# Substitutions in a nanobody designed against a DNA ligase

The target is DNA ligase (ATP) from Hyphomicrobiales.

Target sequence: MQSEAFFIVGYEMSSVFSAGFGLLVLGAYRGADLVHVGSVGTGFKEAEAVRLRKMLDKLRWKRKQPPLPYSGGADVVWVEPTLIAEIEFRAWTADGKLRHPSYKGLRERQDNADVFRLD

Starting nanobody, numbered sequentially rather than by an antibody scheme: EVQLVESGGGLVKPGGSLRLSCAASGFTDPILIMAWFRQAPGKEREFVSAIFSNGDTAYVDSVKGRFTISRDNAKNSLYLQMNSLRAEDTAVYYCAAETLATRTYSLKAYWGQGTLVTVSS

This is the structural model for those sequences.
Amino acid sequence: MQSEAFFIVGYEMSSVFSAGFGLLVLGAYRGADLVHVGSVGTGFKEAEAVRLRKMLDKLRWKRKQPPLPYSGGADVVWVEPTLIAEIEFRAWTADGKLRHPSYKGLRERQDNADVFRLD
Amino acid sequence: EVQLVESGGGLVKPGGSLRLSCAASGFTDPILIMAWFRQAPGKEREFVSAIFSNGDTAYVDSVKGRFTISRDNAKNSLYLQMNSLRAEDTAVYYCAAETLATRTYSLKAYWGQGTLVTVSS
């Protein structure tokens, strides 16, 4: 088990939990480029997911192009990459994604100093 | 293939109890959330309760303290214990599950056929 911090760059709506989300889309920088490193759908407490959704809705990405290249689901709500999540995961896959990620919480201090980088 | 099959509905007097069951089978992707919804005649389907993979639960306010959702992971079954039933609880109750396809990072919802609960004198 490894633990690292990543930017939250978006979420996908849940069809069965409309007050929250179904998953968070995670990013990390390689140089100046933000890269999709995985998406996490487990590890949330219900009340925290609702609170986090309200925070994310205030951070909506304002550009037409997504903040990173993304080949996943079409219904992602993109956000400014400012919130930082602590993620526990098994390993990195061969294609550079998080294997079995689980959300552990938001960082209490939201700054970039200790966020995981791909370079 | 993927199936959600509800059971346990029926006719009950106000103040009574029922226990709904939902048997889940055929899932190959992880289930993130299982939930109960209901649809009363002439109304839109509404959220009743959900249980998350970590065991956390959520309820619509009108059923808090009366309904209890639970899950048996060994049997892959979802339950809804409904106590102190009222006429306004009359509805078709649906089991739902939402999965994550990790290869495509996509969510998919599955729905059962429903089980009728009638609360009437």
């Amino acid at each position: 088990m490894q633990s690292e911090a990543f930017f939250i760059v978006g979420y996908e709506m849940s069809s069965v939990f409309s007050a929250g989300f179904g998953l968070l889309v995670l990013g990390a920088y390689r140089g100046a480029d933000l890269v999709h490193v995985g998406s996490v759908g487990t590890g949330f407490k219900e009340a925290e997911a609702v609170r986090l959704r309200k925070m994310l809705d205030k951070l909506r990405w304002k550009r037409k192009q997504p903040p990173l290249p993304y080949s996943g689901g079409a219904d992602v709500v993109w956000v400014e990459p400012t919130l930082i999540a602590e993620i526990e995961f098994r390993a990195w896959t061969a294609d550079g994604k998080l294997r079995h990620p689980s959300y552990k919480g938001l960082r209490e201090r939201q700054d970039n100093a200790d966020v995981f980088r791909l370079d | 293939e993927v199936q959600l099959v509800e059971s346990g509905g029926g006719l009950v007097k106000p103040g009574g109890s029922l226990r709904l069951s939902c048997a889940a089978s055929g899932f190959t992707d992880p289930i993130l959330i299982m939930a109960w919804f209901r649809q009363a005649p002439g109304k839109e389907r509404e959220f009743v309760s959900a249980i998350f993979s970590n065991g956390d639960t959520a309820y619509v306010d009108s059923v808090k303290g009366r309904f209890t959702i639970s899950r048996d992971n060994a049997k892959n079954s979802l339950y809804l214990q409904m106590n102190s039933l009222r006429a306004e609880d009359t509805a078709v109750y649906y089991c739902a599950a939402e999965t994550l396809a990790t290869r495509t990072y996509s969510l998919k919802a599955y729905w059962g056929q429903g089980t009728l609960v009638t609360v009437s004198s």

All structures and binding outcomes below are computed predictions, not measurements.

## 1. S106→G

Binder S106, in CDR3, has no persistent contact with the target. The predicted effect of S106→G is strongly affinity-reducing, and the starting design remains the parent. The variant cannot be placed reliably on the target, so contacts do not explain the loss. Glycine may make the loop too flexible to position the neighboring binder residues Y105 and L107.

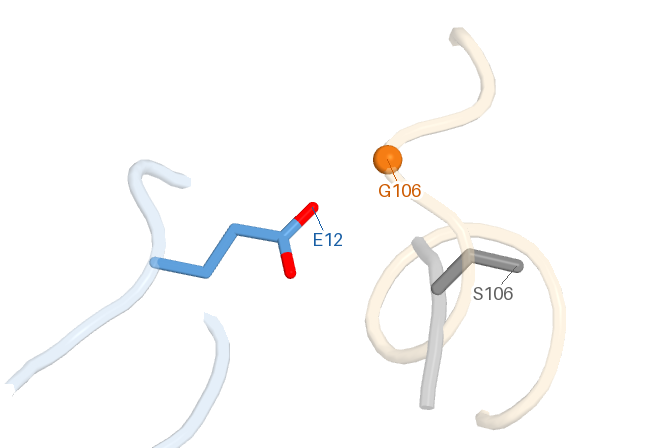
S106→G overlaid on the parent's pose, with the old side chain in gray, the new residue in orange and target E12 in blue. Each close-up shows one of several predicted models, with close polar atoms joined by dashes; only those that persist from model to model count as bonds in the text.

## 2. Y105→L

In CDR3, Y105 lies against target H36, G38 and S39 and shares a main-chain hydrogen bond with target G73. With Y105→L, the binder is expected to engage the target far less readily, and tyrosine is kept. No dependable bound structure emerges. Leucine is hydrophobic but lacks the flat ring and the hydroxyl, either of which may suit this partly polar surface.

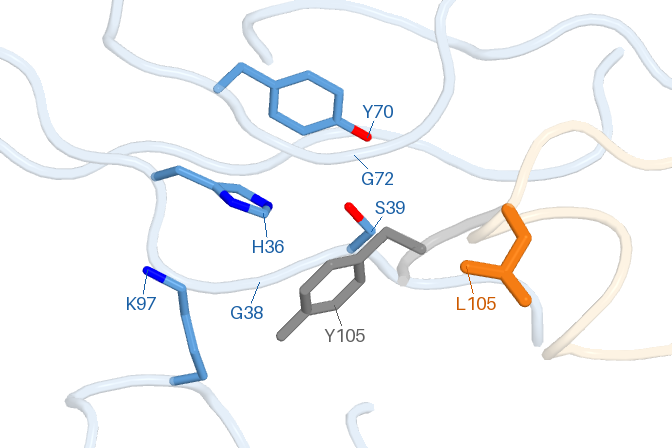
Y105→L overlaid on the parent's pose, with target H36, G38, S39, Y70, G72 and K97.

## 3. A58→F

A58, in CDR2, rests against target E46. The A58→F variant is predicted to bind much less tightly than the parent and is set aside. Its binding mode is uncertain, but a phenyl ring plausibly needs more room than this site allows.

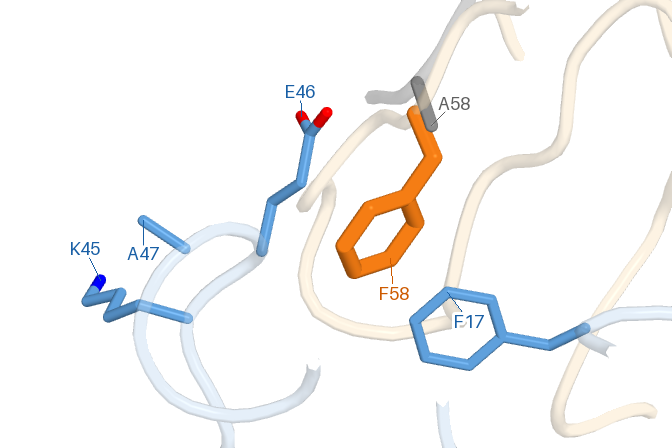
A58→F with target F17, K45, E46 and A47.

## 4. E98→N

CDR3 residue E98 hydrogen-bonds to target S14 and the backbone of target S15, and packs against target S14 and V16. Benchmarked against the parent, E98→N ranks far lower for predicted binding and is dropped. The model finds no clear placement for it. Asparagine is shorter and uncharged, so it probably cannot reproduce the hydrogen bonds that glutamate makes with this target segment.

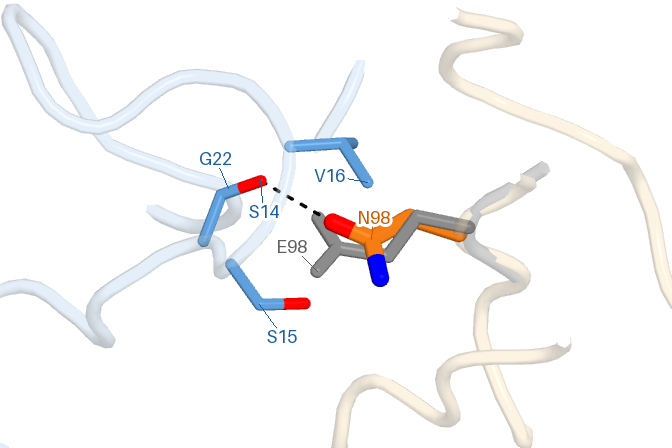
E98→N with target S14, S15, V16 and G22.

## 5. N54→S and A109→S

N54, in CDR2, hydrogen-bonds to the backbone of target F44, while A109, in CDR3, only grazes target S15. With both changed to serine, predicted affinity increases, and the variant becomes the parent.

S54 keeps the hydrogen bond, and S109 remains at the margin of the interface. Elsewhere, binder L100 now meets target L23, and binder Y105 meets target K97. A shorter hydrogen-bonding side chain at 54 may let the binder seat better, although this variant alone cannot separate the two substitutions.

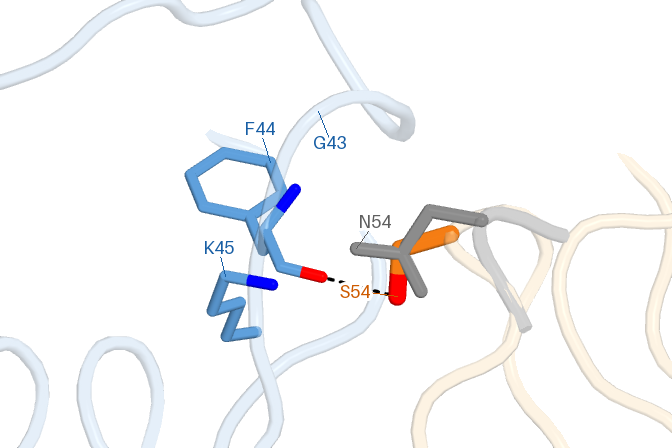
N54→S with target G43, F44 and K45.

## 6. S106→N

In the new parent, binder S106 brushes target E12 and G73. Relative to that parent, S106→N is predicted to bind far worse, and serine stays. No reliable complex is obtained. Since glycine also fares poorly, the loop may need a small side chain here to hold its shape without crowding.

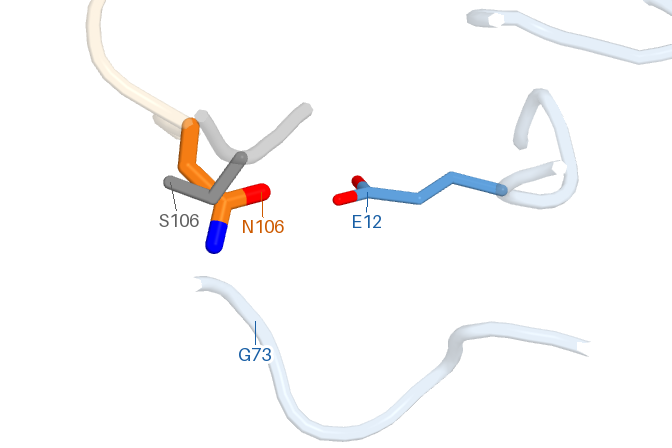
S106→N with target E12 and G73.

## 7. L107→H

L107, in CDR3, packs against target E12, G22 and L23, and its backbone hydrogen-bonds to that glutamate. L107→H is computed to be strongly affinity-reducing and is not retained. Its contacts cannot be assigned with confidence. A polar imidazole is probably a poor replacement for an aliphatic side chain beside target G22 and L23.

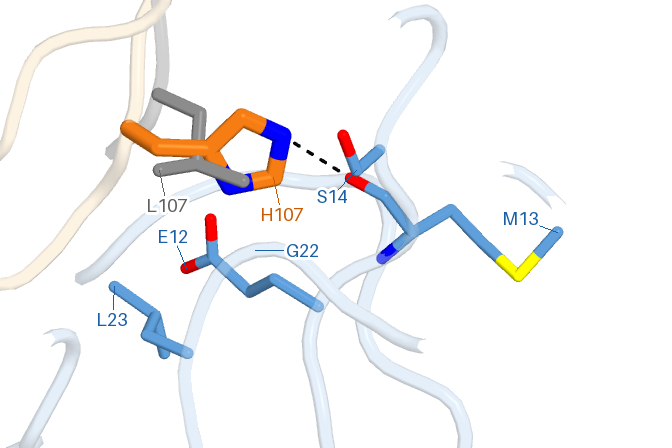
L107→H with target E12, M13, S14, G22 and L23.

## 8. T57→S and E98→M

T57, in CDR2, makes only glancing contact with target E46. Binder E98 hydrogen-bonds to target S14 and S15 and lies against target V16. Carrying both substitutions, the binder is expected to bind far less readily, so neither is kept.

The variant has no well-defined bound position. Methionine cannot replace a carboxylate's hydrogen bonds, which would fit the result for E98→N, but a contribution from T57→S cannot be excluded.

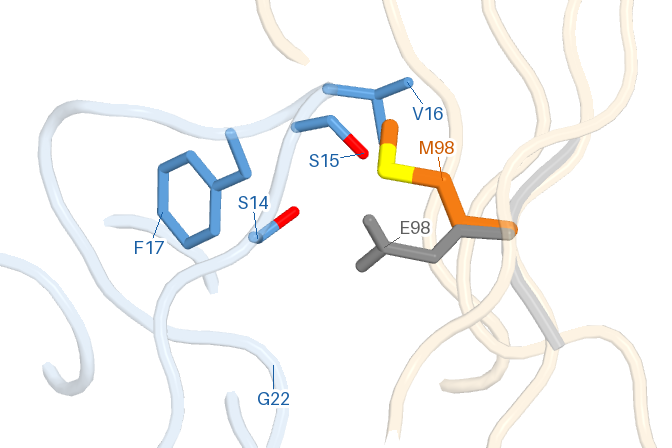
E98→M overlaid on the parent's pose, with target S14, S15, V16, F17 and G22.

## 9. S109→L

Binder S109 only just reaches target S15. By prediction, the S109→L variant should bind about as well as the parent, which stays unchanged. Leucine packs against target S15, while binder A58 loses its packing with target E46. These changes may offset each other, or this peripheral position may simply matter little.

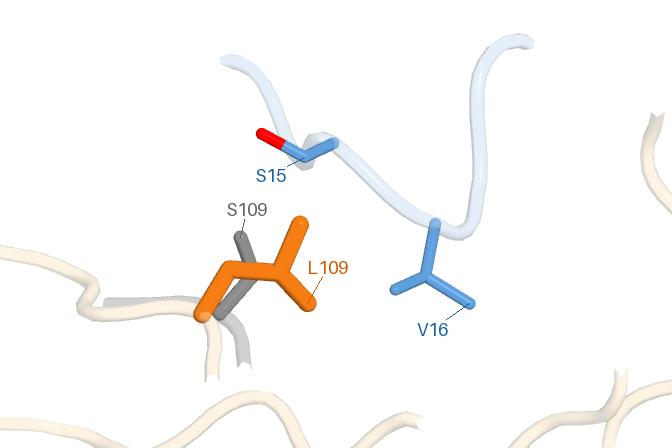
S109→L with target S15 and V16.

## 10. T102→E

T102, in CDR3, makes no consistent contact with the target. Compared with the parent, T102→E ranks higher for predicted binding and is carried forward. The glutamate comes into light contact with target H100. A favorable polar or electrostatic interaction with the histidine is plausible, though so slight a contact does not establish the cause.

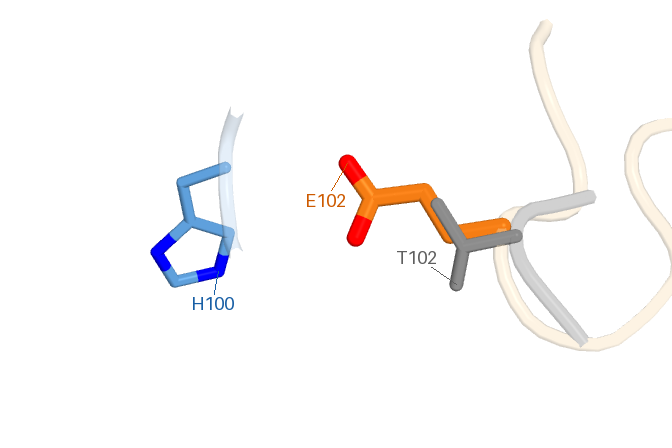
T102→E with target H100.

## 11. D56→L and S106→E

D56, in CDR2, lies against target K45 and hydrogen-bonds to the backbone of target E46, close to that residue's negative charge. Binder S106 grazes target E12. The double variant's predicted affinity decreases sharply, and the parent stands.

Modeling yields no trustworthy arrangement. Leucine removes a hydrogen-bonding side chain, and glutamate adds bulk and like charge near target E12. Either or both could be responsible.

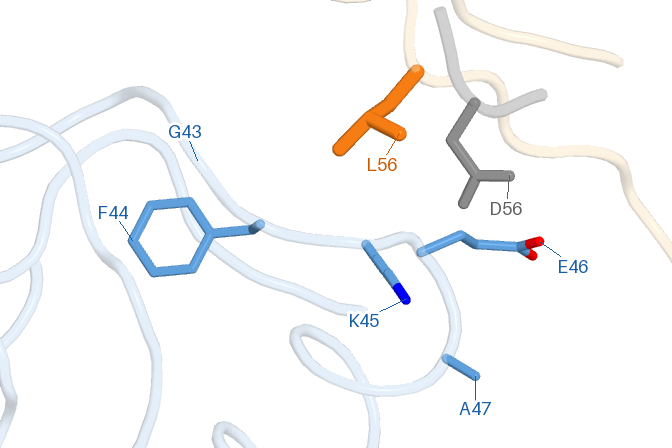
D56→L with target G43, F44, K45, E46 and A47.

## 12. E102→A and Y105→K

Binder E102 lightly contacts target H100, and binder Y105 covers target H36, G38 and S39. Relative to the parent, this variant is predicted to bind far worse and is discarded.

A102 has no stable contact, and K105 merely skims target E12, L23, Y70 and G73. A flexible, charged lysine probably cannot supply the ring's packing, but the glutamate at 102 is lost too, so the effects cannot be separated.

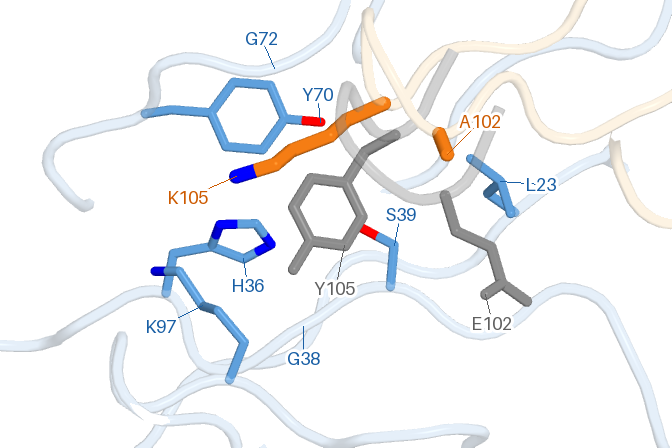
Y105→K and E102→A with target L23, H36, G38, S39, Y70, G72 and K97.

## 13. Y105→S

The parent's Y105 rests on target H36, G38 and S39. The prediction classes Y105→S as affinity-reducing, and tyrosine is retained.

S105 hydrogen-bonds to target S39, packs against target Y70 and forms a main-chain hydrogen bond with target G73. Binder E102 also settles against target H100. These contacts may partly compensate for the missing ring, which would explain a milder loss than with leucine.

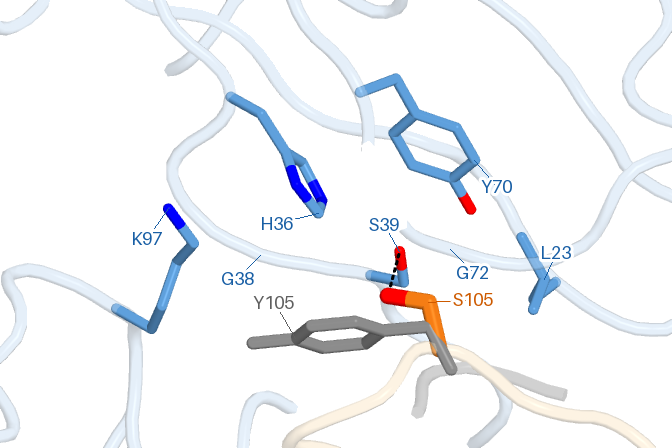
Y105→S with target L23, H36, G38, S39, Y70, G72 and K97.

## 14. Y105→G

Glycine replaces the same binder tyrosine, which contacts target H36, G38 and S39. The binder is now expected to engage the target far less readily, and the parent is kept. G105 makes only faint contact with target E12, L23, Y70 and G73. It offers neither tyrosine's ring nor serine's hydroxyl and may also loosen CDR3.

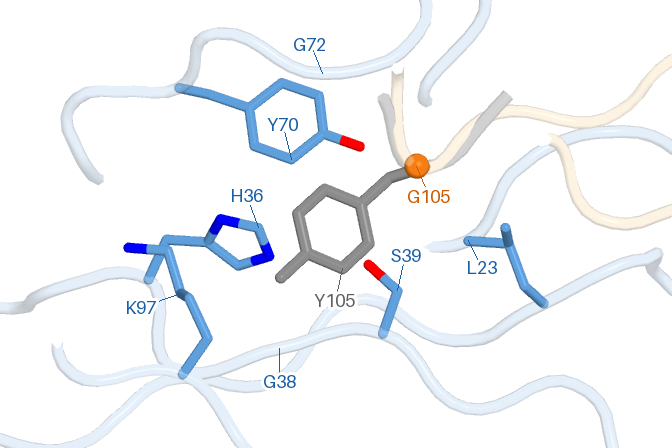
Y105→G with target L23, H36, G38, S39, Y70, G72 and K97.

## 15. A35→M

A35, in CDR1, is in marginal contact with target V16. The A35→M variant is predicted to bind much less tightly than the parent and is not adopted. Its placement on the target is unresolved. Binder I33, F37 and E98 already gather around target V16, so methionine may overfill the space available to that valine.

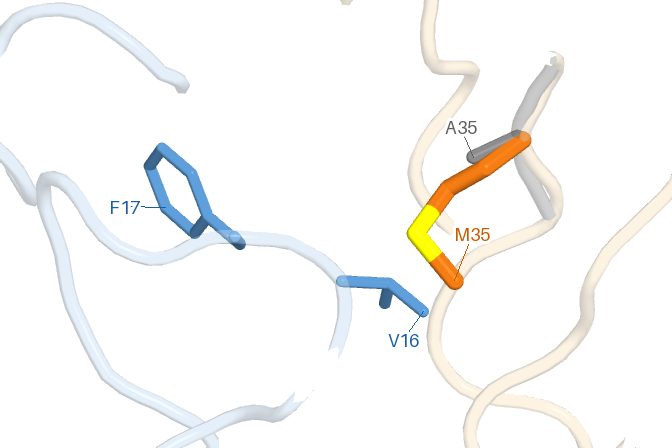
A35→M overlaid on the parent's pose, with target V16 and F17.

## 16. T57→A

Binder T57 only brushes target E46. Benchmarked against the parent, T57→A ranks higher for predicted binding and becomes the new parent. Alanine makes the same light contact, and binder I33 loses its packing with target F17, so the contacts do not account for the gain. A subtle adjustment of CDR2 is one possibility.

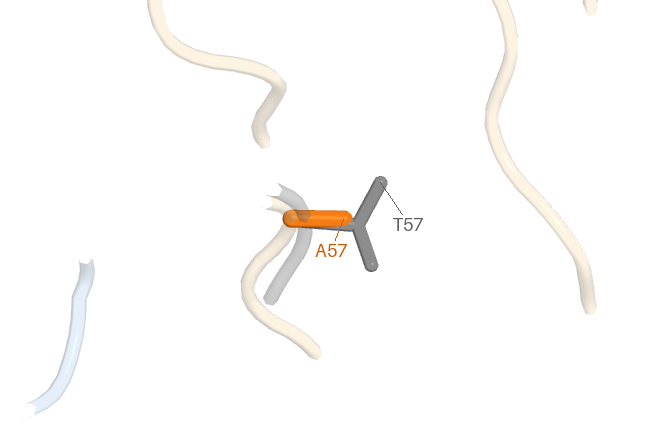
T57→A, with no target residue near enough to be drawn.

## 17. S54→N

Binder S54 hydrogen-bonds to the backbone of target F44, and S54→N restores the starting residue. Predicted affinity decreases, so serine stays.

Asparagine bonds to the same backbone, suggesting that the difference lies in size or geometry. Because only position 54 changes, the result supports a contribution from N54→S in variant 5.

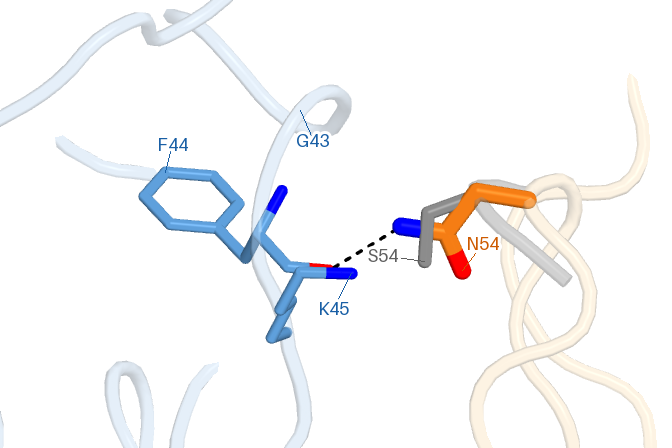
S54→N with target G43, F44 and K45.

## 18. D56→E

Binder D56 packs against target K45 and hydrogen-bonds to the backbone of target E46 despite the nearby like charge. Relative to the parent, D56→E is predicted to bind far worse and is rejected.

E56 lies against target K45 and E46, and binder I33 regains its contact with target F17. However, the backbone hydrogen bond disappears while the like charges remain close. The extra methylene probably carries the carboxylate out of bonding position.

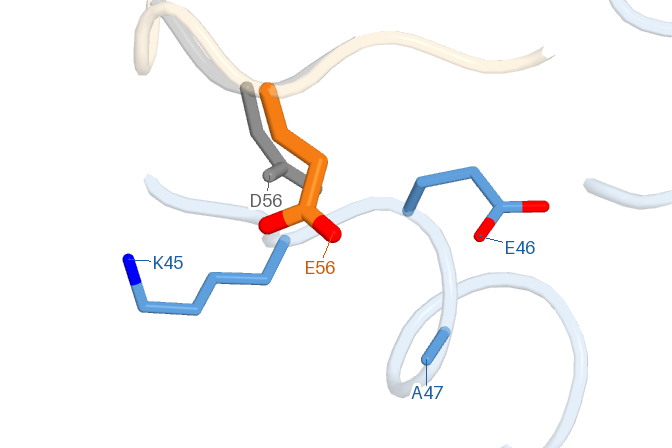
D56→E with target K45, E46 and A47.

## 19. Y105→S

This substitution recurs in a parent that now carries A57, with binder Y105 still against target H36, G38 and S39. Its predicted effect is affinity-reducing, and the parent is retained.

S105 again hydrogen-bonds to target S39 and packs against target Y70. Binder E102 gains a hydrogen bond to the backbone of target H100, while binder T104 loses its main-chain bond with target G73. As in variant 13, the new contacts apparently fall short of replacing the ring.

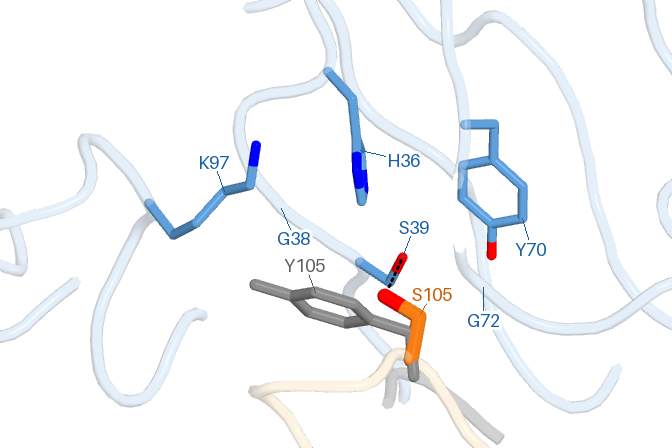
Y105→S with target H36, G38, S39, Y70, G72 and K97.

## Final design

The best design is variant 16, which carries N54→S, T57→A, T102→E and A109→S. It is predicted to bind far better than the starting nanobody, and its interface is modeled with confidence.

Final sequence: EVQLVESGGGLVKPGGSLRLSCAASGFTDPILIMAWFRQAPGKEREFVSAIFSSGDAAYVDSVKGRFTISRDNAKNSLYLQMNSLRAEDTAVYYCAAETLAERTYSLKSYWGQGTLVTVSS

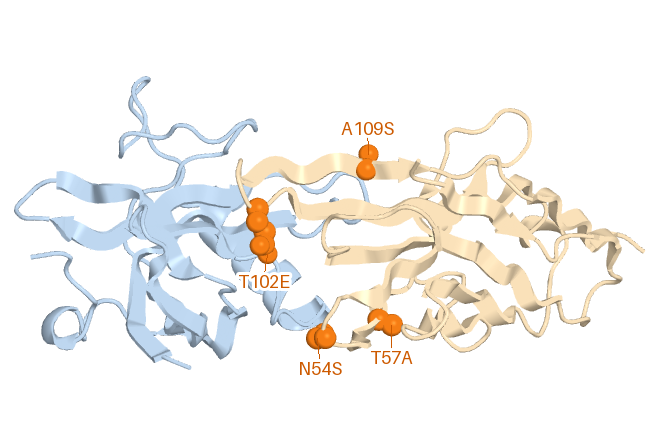
The final complex, with the target in pale blue, the binder in pale orange and the side chains that differ from the start as orange spheres.

## What the predictions favor

In CDR3, the predictions favor glutamate at 98 to hydrogen-bond with target S14 and S15, tyrosine at 105 to cover target H36, G38 and S39, and leucine at 107 against target E12, G22 and L23. Serine is preferred at 106, as is glutamate at 102 near target H100. Position 109 accepts serine or leucine about equally.

In CDR2, they favor short polar side chains that reach the target backbone: serine at 54 for target F44 and aspartate at 56 for target E46. Alanine is the preferred residue among those tried at 57 and 58.

Binder I33 and F37 supply hydrophobic packing on target V16, binder F52 on target F17, binder L32 on target G41 and binder L100 on target L23. Binder T104 adds a main-chain bond to target G73. None of these positions is varied, so their preferences remain untested.

The predictions argue against bulk at binder positions 35 and 58, glycine at 105 or 106, histidine at 107, and loss of the carboxylate at 98 or the ring at 105. Where a side chain bonds to the target backbone, even a conservative change in length, such as D56→E, can carry a large predicted cost.